# Reading an antibody interface on the molybdopterin synthase sulfur carrier

The target is the molybdopterin synthase sulfur carrier subunit from Mortierellaceae: MTQHFKVLYFASAKDASKTDGDKFEWSDNINAEALTKLLLERHPDLAPILKISMFAVNMEYMDQDNSWTVQPGDEVAIIPPVSGG

The starting binder is an antibody Fv: VH: EVQLVQSGAEVKKPGASVKVSCKASGYTFTLHPMHWVRQAPGQGLEWIGGIYILIGITKYRQKFQGRVTMTADTSTSTVYMELSSLRSEDTAVYYCARDTRFYHGGGTYLTIGVWGQGTLVTVSS VL: DVQVTQSPSSLSASVGDRVTITCRSSQSIDDPYSDNELSWYLHKPGKAPQLLIYEVSNRASGVPDRFSGSGSGTDFTLTISSLQPEDFATYYCMQKDLITYTFGQGTKVEIK

Modelled complex:
Amino acid sequence: MTQHFKVLYFASAKDASKTDGDKFEWSDNINAEALTKLLLERHPDLAPILKISMFAVNMEYMDQDNSWTVQPGDEVAIIPPVSGG
Amino acid sequence: EVQLVQSGAEVKKPGASVKVSCKASGYTFTLHPMHWVRQAPGQGLEWIGGIYILIGITKYRQKFQGRVTMTADTSTSTVYMELSSLRSEDTAVYYCARDTRFYHGGGTYLTIGVWGQGTLVTVSS
Amino acid sequence: DVQVTQSPSSLSASVGDRVTITCRSSQSIDDPYSDNELSWYLHKPGKAPQLLIYEVSNRASGVPDRFSGSGSGTDFTLTISSLQPEDFATYYCMQKDLITYTFGQGTKVEIK
Repeated sequence: MTQHFKVLYFASAKDASKTDGDKFEWSDNINAEALTKLLLERHPDLAPILKISMFAVNMEYMDQDNSWTVQPGDEVAIIPPVSGG
Repeated sequence: EVQLVQSGAEVKKPGASVKVSCKASGYTFTLHPMHWVRQAPGQGLEWIGGIYILIGITKYRQKFQGRVTMTADTSTSTVYMELSSLRSEDTAVYYCARDTRFYHGGGTYLTIGVWGQGTLVTVSS
Repeated sequence: DVQVTQSPSSLSASVGDRVTITCRSSQSIDDPYSDNELSWYLHKPGKAPQLLIYEVSNRASGVPDRFSGSGSGTDFTLTISSLQPEDFATYYCMQKDLITYTFGQGTKVEIK
């Protein structure tokens, strides 16, 4: 059975991807670095945005290290910085 | 002990606006998206939209786009829904409803799990 | 747009009856991935809705085991194995699609 997770794009990430979100096939050991590569394969224009964006998984901010992995069903939000913040 | 407490009933004339509040307690306010759902007399539940409070992003059902605004005040842990250009068919009970995290099969899933008590909005001439 | 249709619109039943409510969602017809983000809610007049089932078949905390959910693809079922007096209510399925939610039109379960 194929499992999946979702990525939600907001603000400049939505503009660069031209969509509100994507579904991705889940596999074991998708950490932040691997997720970034998957996102850039799907949407190359995200490159400058991902460099300055935070990930939130199920509405919790994630550390900018490879200590966490995406789990089946996860909602991963791409959160670029807002102006003035 | 999670609670969502909504403002009281409103009576409005067609063409006016209404702003309903939903005060949250018992959890970390910014970590859970909030939604608004209504039920008109004799009708089913209808999702209006939601706000992702942490990042300040809203999504509205297309039929409400342009008439609805959802905002959050983190200092008071309160979400607001404002609906403008009211019509008689906007008469309904309006609920705020919070996403809740559920864990199953190694995954984490978000869906509405907590509801406010409802606010009756009556639109009559 | 996702469309969610429940059947029946209403039914009459007695305490102890087995009740089955169905829900059909359009989302999975064109989706190459299985999307099981379907939930069931109970709603009584004058009260807030209450979550019964999430992710097709998982009971929310405190929900009695007489409630069960099943289904896949586009067709889903809520079953109440032995109806109790507190179960007379309107039941809704809800399909989540990314960040949007769509409710079925509801099924009213009335006392016979």

The site spans several target strands and neighboring loops. It offers hydrophobic side chains (Leu8, Phe10, Met59, Tyr61, Ile79), basic ones (Lys6, Lys23) and acidic ones (Asp20, Glu75). Binder residues are labeled VH or VL, and numbering runs sequentially along each chain.

Structures and binding changes here all come from a predictive model, with nothing measured. Each step makes one mutation in the template, the best design so far.

## CDR-L1 and target Lys23

Step 1 is VL Asp35→Arg, at an aspartate that forms a salt bridge with target Lys23. In terms of predicted binding, it falls behind the template. The model cannot place this variant with confidence, but trading an attractive charge for a repulsive one is a plausible cause.

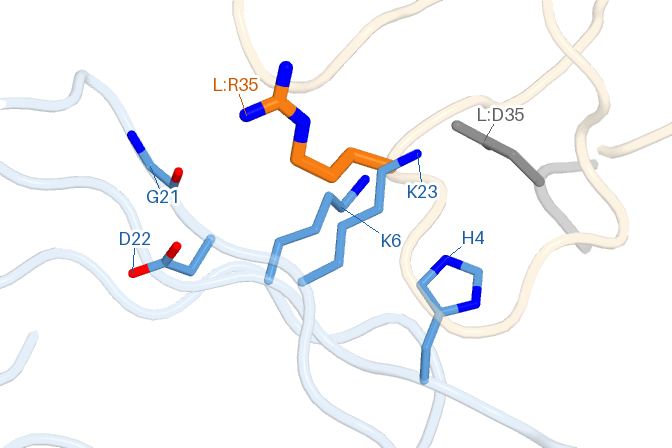
VL Asp35→Arg overlaid on the template's pose, with the old side chain gray, the new one orange and target residues, including Lys6 and Lys23, blue. Only one of the repeated predictions is pictured each time, with dashes for its possible hydrogen bonds; the text follows the consensus of the predictions, so the two can differ.

Step 2, VL Asp35→Phe, replaces the same partner of target Lys23 with a neutral ring. What it does, basically, is reduce modeled binding. The pose is again uncertain. Since both replacements lose, the missing negative charge may matter more than what takes its place.

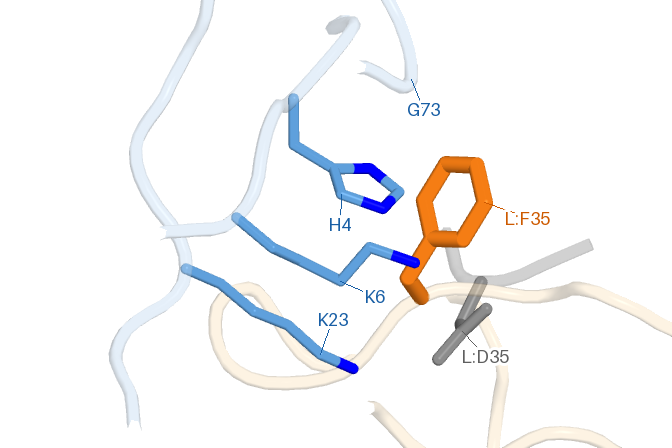
VL Asp35→Phe overlaid on the template's pose, with target His4, Lys6, Lys23 and Gly73.

## CDR-L3 and CDR-H3

Step 3 is VL Leu98→Arg, where the leucine rests against target Leu8 and Gly21. Judged against the template, the variant's predicted hold is looser. No reliable pose emerges, though a long, charged side chain probably suits this nonpolar contact poorly.

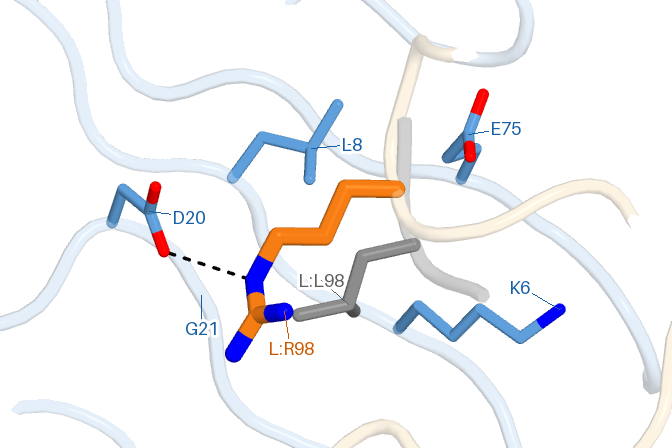
VL Leu98→Arg with target Lys6, Leu8, Asp20, Gly21 and Glu75.

Step 4, VH Gly106→Trp, changes a glycine that only grazes target Gln71 and Pro72. My read on the prediction: probably a loss in affinity. The new contacts are too uncertain to describe. The loop may lack room for an indole, or may need glycine's backbone freedom.

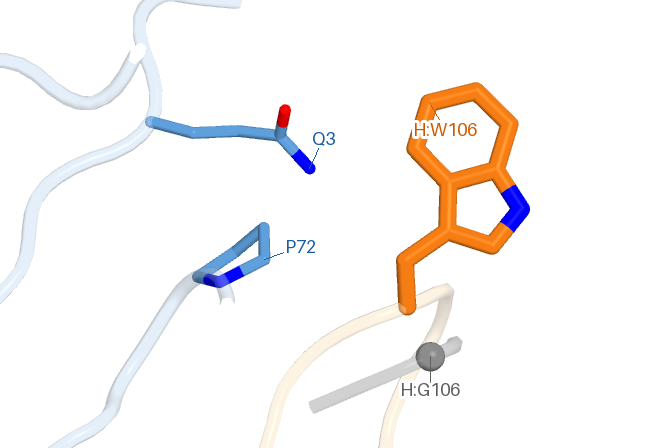
VH Gly106→Trp with target Gln3 and Pro72.

Step 5 is VH Leu110→His, at a leucine lying against target Glu75. The computed outcome is a large gain in binding, and this variant becomes the template.

Histidine keeps the Glu75 contact and adds a hydrogen bond to target Asn58, suggesting that a polar ring suits these polar surroundings better than a hydrocarbon. Elsewhere, VH Tyr52 meets target Phe10 and VL Ile99 meets target Asp20. Less favorably, VH Tyr109 leaves target Gly73, and VH Asp99 approaches the like-charged target Glu75.

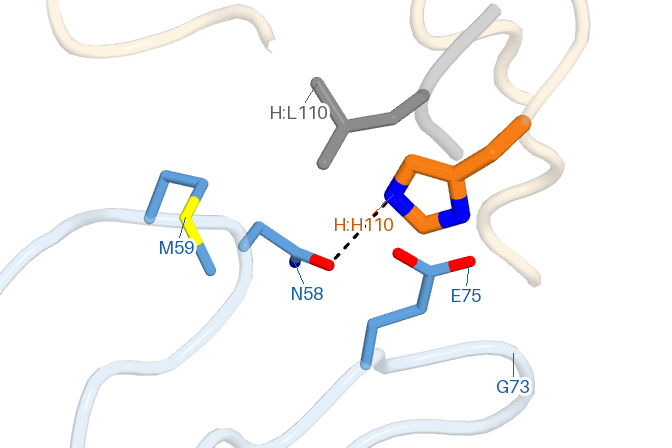
VH Leu110→His with target Asn58, Met59, Gly73 and Glu75.

## CDR-L1 and target His4

Step 6 is VL Tyr33→Asp. The tyrosine lies against target His4 and Lys23 and has a backbone hydrogen bond with the latter. For predicted binding, the mutation is a step backward. Aspartate only brushes those residues, although VH Tyr52 picks up target Leu8. An acid near a lysine apparently cannot replace the ring's broad contact.

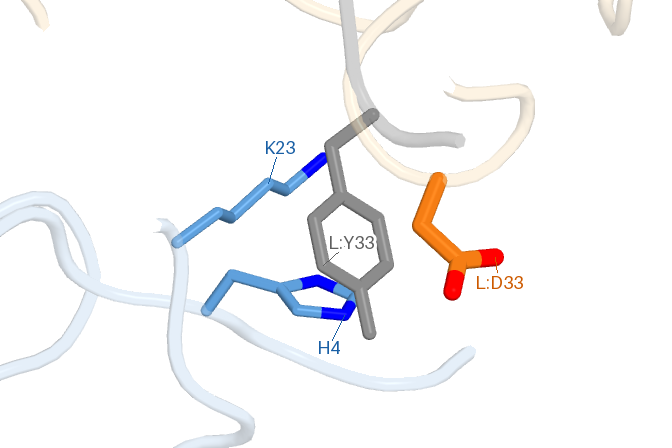
VL Tyr33→Asp with target His4 and Lys23.

## CDR-H2 and the hydrophobic patch

Step 7, VH Leu54→Val, shortens a side chain nestled against target Met59 and Tyr61. Its basic effect is to reduce predicted binding. Valine still touches both, but VH Tyr52 loses target Phe10. The shorter shape may fit less snugly and unsettle the loop.

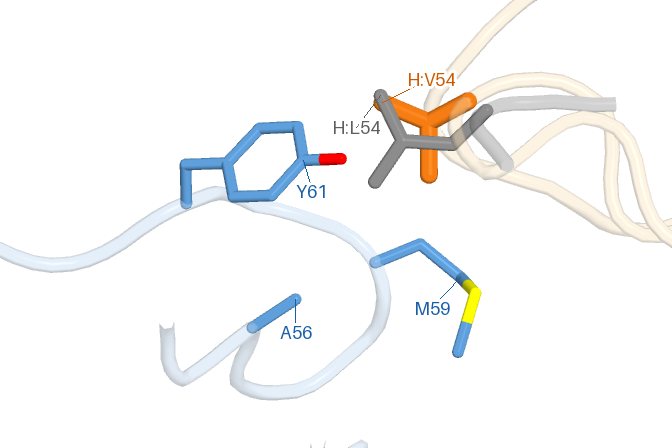
VH Leu54→Val with target Ala56, Met59 and Tyr61.

Step 8 is VH Ile55→Tyr, at a residue contacting target Phe10 and Ile79. The modeled hold is neither firmer nor looser than the template's, so isoleucine stays. Tyrosine keeps both partners and adds target Ala56, Met59 and Ala77. However, VH Leu31 loses target Glu60 and VH Tyr52 loses target Phe10, so gains and losses may cancel.

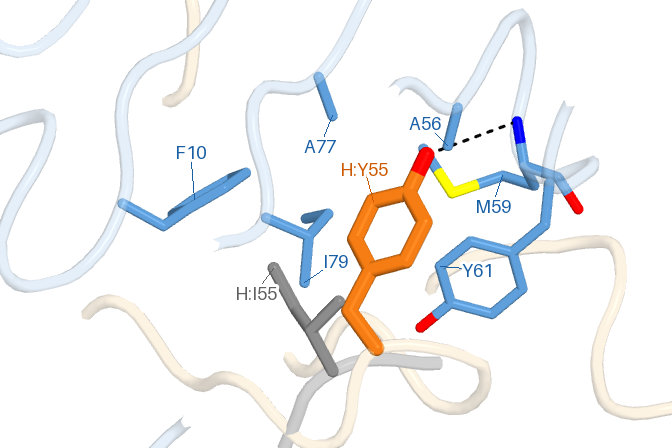
VH Ile55→Tyr with target Phe10, Ala56, Met59, Tyr61, Ala77 and Ile79.

## CDR-H3 along target Pro72 to Glu75

Step 9, VH His110→Arg, replaces the histidine that bonds to target Asn58 and leans on target Glu75. The predicted outcome is a large loss of binding. Arginine still touches Glu75, but forms no salt bridge and lacks the hydrogen bond, while VL Ile99 loses target Asp20. Size and bonding geometry seem to count for more here than an opposite charge.

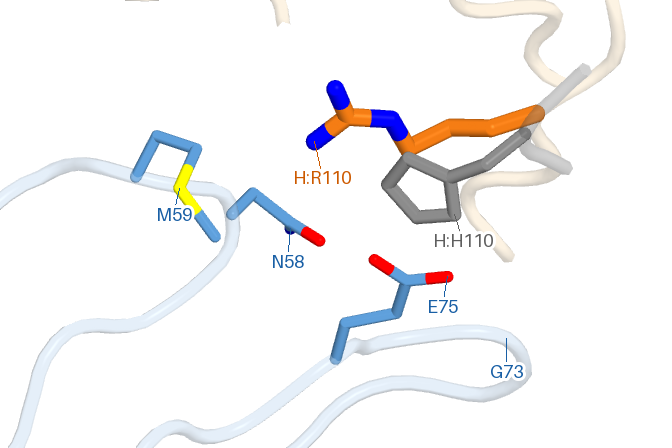
VH His110→Arg with target Asn58, Met59, Gly73 and Glu75.

Step 10 is VH Gly106→Leu, where the glycine now just skims target Pro72. In terms of expected binding, this is a setback. Leucine makes only glancing contact with target Gln3 and Pro72, and VL Tyr33 loses its packing against target Lys23. As with tryptophan, added bulk may disturb a loop shape that glycine allows.

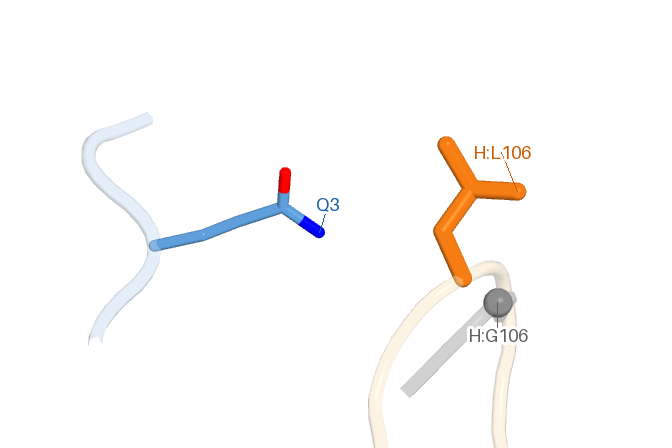
VH Gly106→Leu with target Gln3.

## The edge of CDR-L1

Step 11, VL Ser34→Ala, removes the hydroxyl from a residue in faint contact with target Lys23. It basically leaves predicted binding as it was, and the template keeps serine. Alanine has no consistent target contact, suggesting that the hydroxyl contributes little.

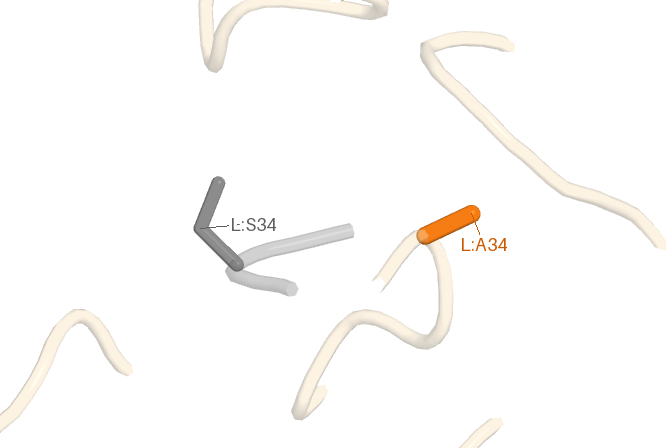
VL Ser34→Ala with the old binder overlaid on the new pose and no target residue close enough to draw.

## CDR-H2 around target Met59 and Phe10

Step 12 is VH Leu54→Ile, which moves the branch point of the side chain touching target Met59 and Tyr61. Compared with the template, the computed grip is looser. Both contacts survive, so they do not explain the loss. As with valine, branching next to the backbone may fit less well.

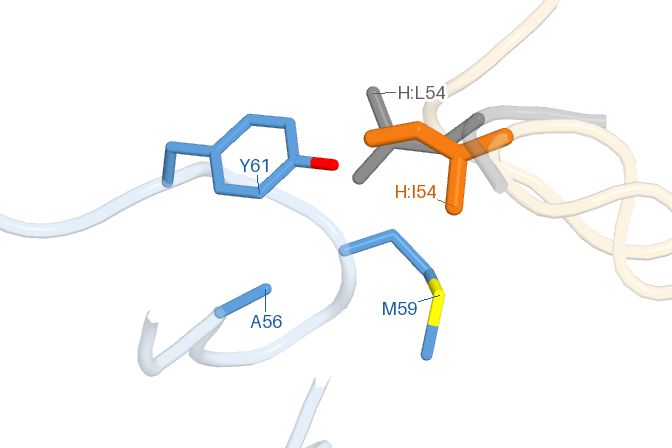
VH Leu54→Ile with target Ala56, Met59 and Tyr61.

Step 13, VH Leu54→Met, offers the same two target residues an unbranched chain. I read this prediction as a probable loss in affinity. Methionine keeps target Tyr61 but loses Met59, and VH Tyr52 comes off target Phe10. Together, the three replacements suggest that leucine's particular shape matters beyond its hydrophobicity.

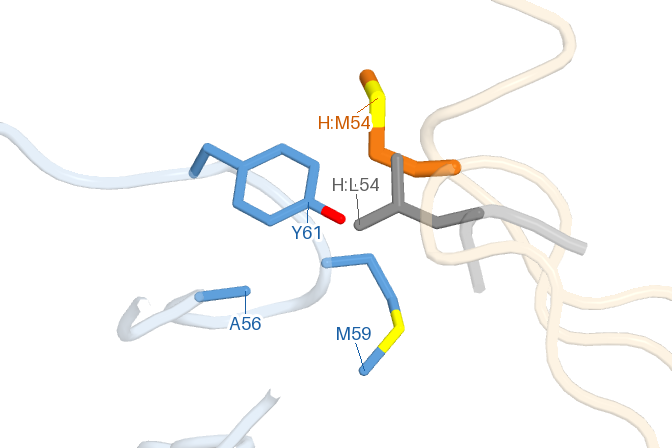
VH Leu54→Met with target Ala56, Met59 and Tyr61.

Step 14 is VH Ile57→Glu, at an isoleucine resting on target Phe10. The result is a large predicted gain in binding, and the mutation joins the template.

Glutamate still lies against Phe10 and gains no salt bridge, so its own contacts do not explain the jump. Elsewhere, VL Leu98 reaches target Lys6, and VH Asp99 is no longer close to target Glu75. Both shifts also accompany the neutral step 8, which leaves the cause open.

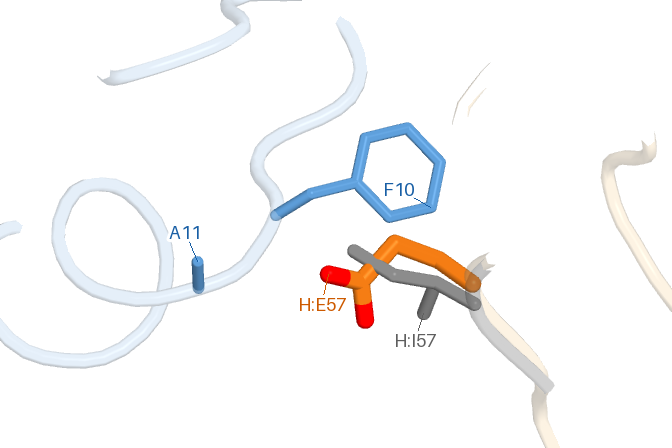
VH Ile57→Glu with target Phe10 and Ala11.

## CDR-L3 and target Asp20

Step 15, VL Ile99→His, changes a residue touching target Leu8 and Asp20. For modeled binding, it is neither a gain nor a loss, and isoleucine stays. Histidine keeps both contacts, adds target Phe10 and hydrogen-bonds to the Asp20 backbone. Meanwhile, VL Glu37 loses a salt bridge to target Lys23, which may offset those additions.

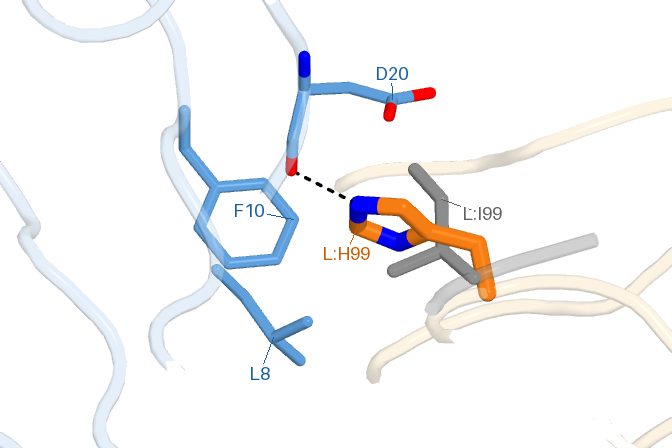
VL Ile99→His with target Leu8, Phe10 and Asp20.

## CDR-H3 and target Pro72

Step 16 is VH Gly107→Arg, at a glycine that scarcely reaches target Pro72. What it does is boost predicted binding, and it is carried forward. Arginine settles against Pro72, probably because its long side chain supplies surface that glycine lacks. Target Lys23 also switches its salt bridge from VL Glu37 to VL Asp35.

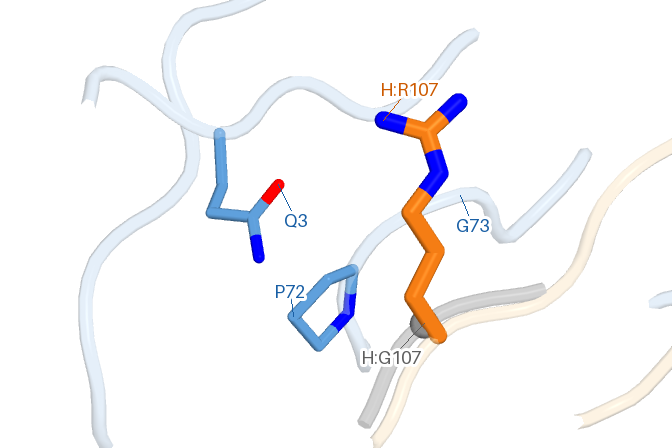
VH Gly107→Arg with target Gln3, Pro72 and Gly73.

## The whole interface

The best design combines VH Ile57→Glu, Gly107→Arg and Leu110→His. Its interface is modeled with confidence, and its predicted binding is far better than the start's.

Its sequence is: VH: EVQLVQSGAEVKKPGASVKVSCKASGYTFTLHPMHWVRQAPGQGLEWIGGIYILIGETKYRQKFQGRVTMTADTSTSTVYMELSSLRSEDTAVYYCARDTRFYHGGRTYHTIGVWGQGTLVTVSS VL: DVQVTQSPSSLSASVGDRVTITCRSSQSIDDPYSDNELSWYLHKPGKAPQLLIYEVSNRASGVPDRFSGSGSGTDFTLTISSLQPEDFATYYCMQKDLITYTFGQGTKVEIK

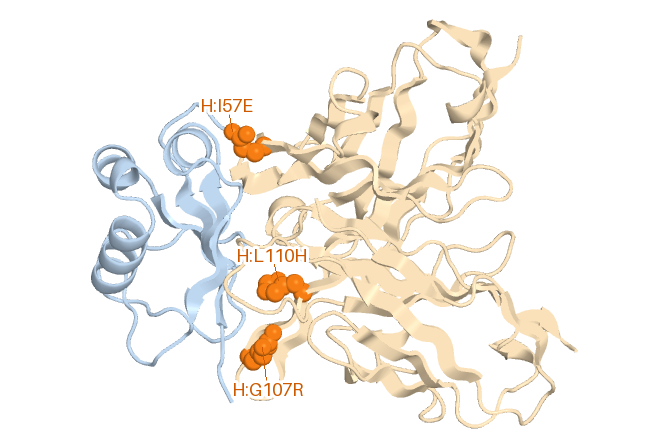
The whole final complex, with the target pale blue, the binder pale orange and side chains that differ from the start as orange spheres.

On the target's hydrophobic patch, the predictions favor well-fitted nonpolar residues from CDR-H2. VH Leu54 suits target Met59 and Tyr61 better than valine, isoleucine or methionine does, while VH 55 accepts isoleucine or tyrosine against target Phe10 and Ile79. At VH 57, glutamate is strongly preferred to isoleucine, for unclear reasons.

In CDR-H3, they favor histidine at VH 110, a compact polar ring against target Glu75. Its hydrogen bond goes to target Asn58 at first and to the target Gly73 backbone in the final model. Arginine at VH 107 suits target Pro72, while neighboring VH 106 does best as glycine.

On the light chain, they favor an aromatic ring at VL 33 over target His4 and Lys23, an acid at VL 35 for Lys23, and leucine at VL 98 against target Leu8. VL 34 tolerates alanine, and VL 99 tolerates histidine.

The predictions argue against bulk at VH 106, against removing the VL 33 ring or the VL 35 charge, and against arginine at VL 98 or VH 110.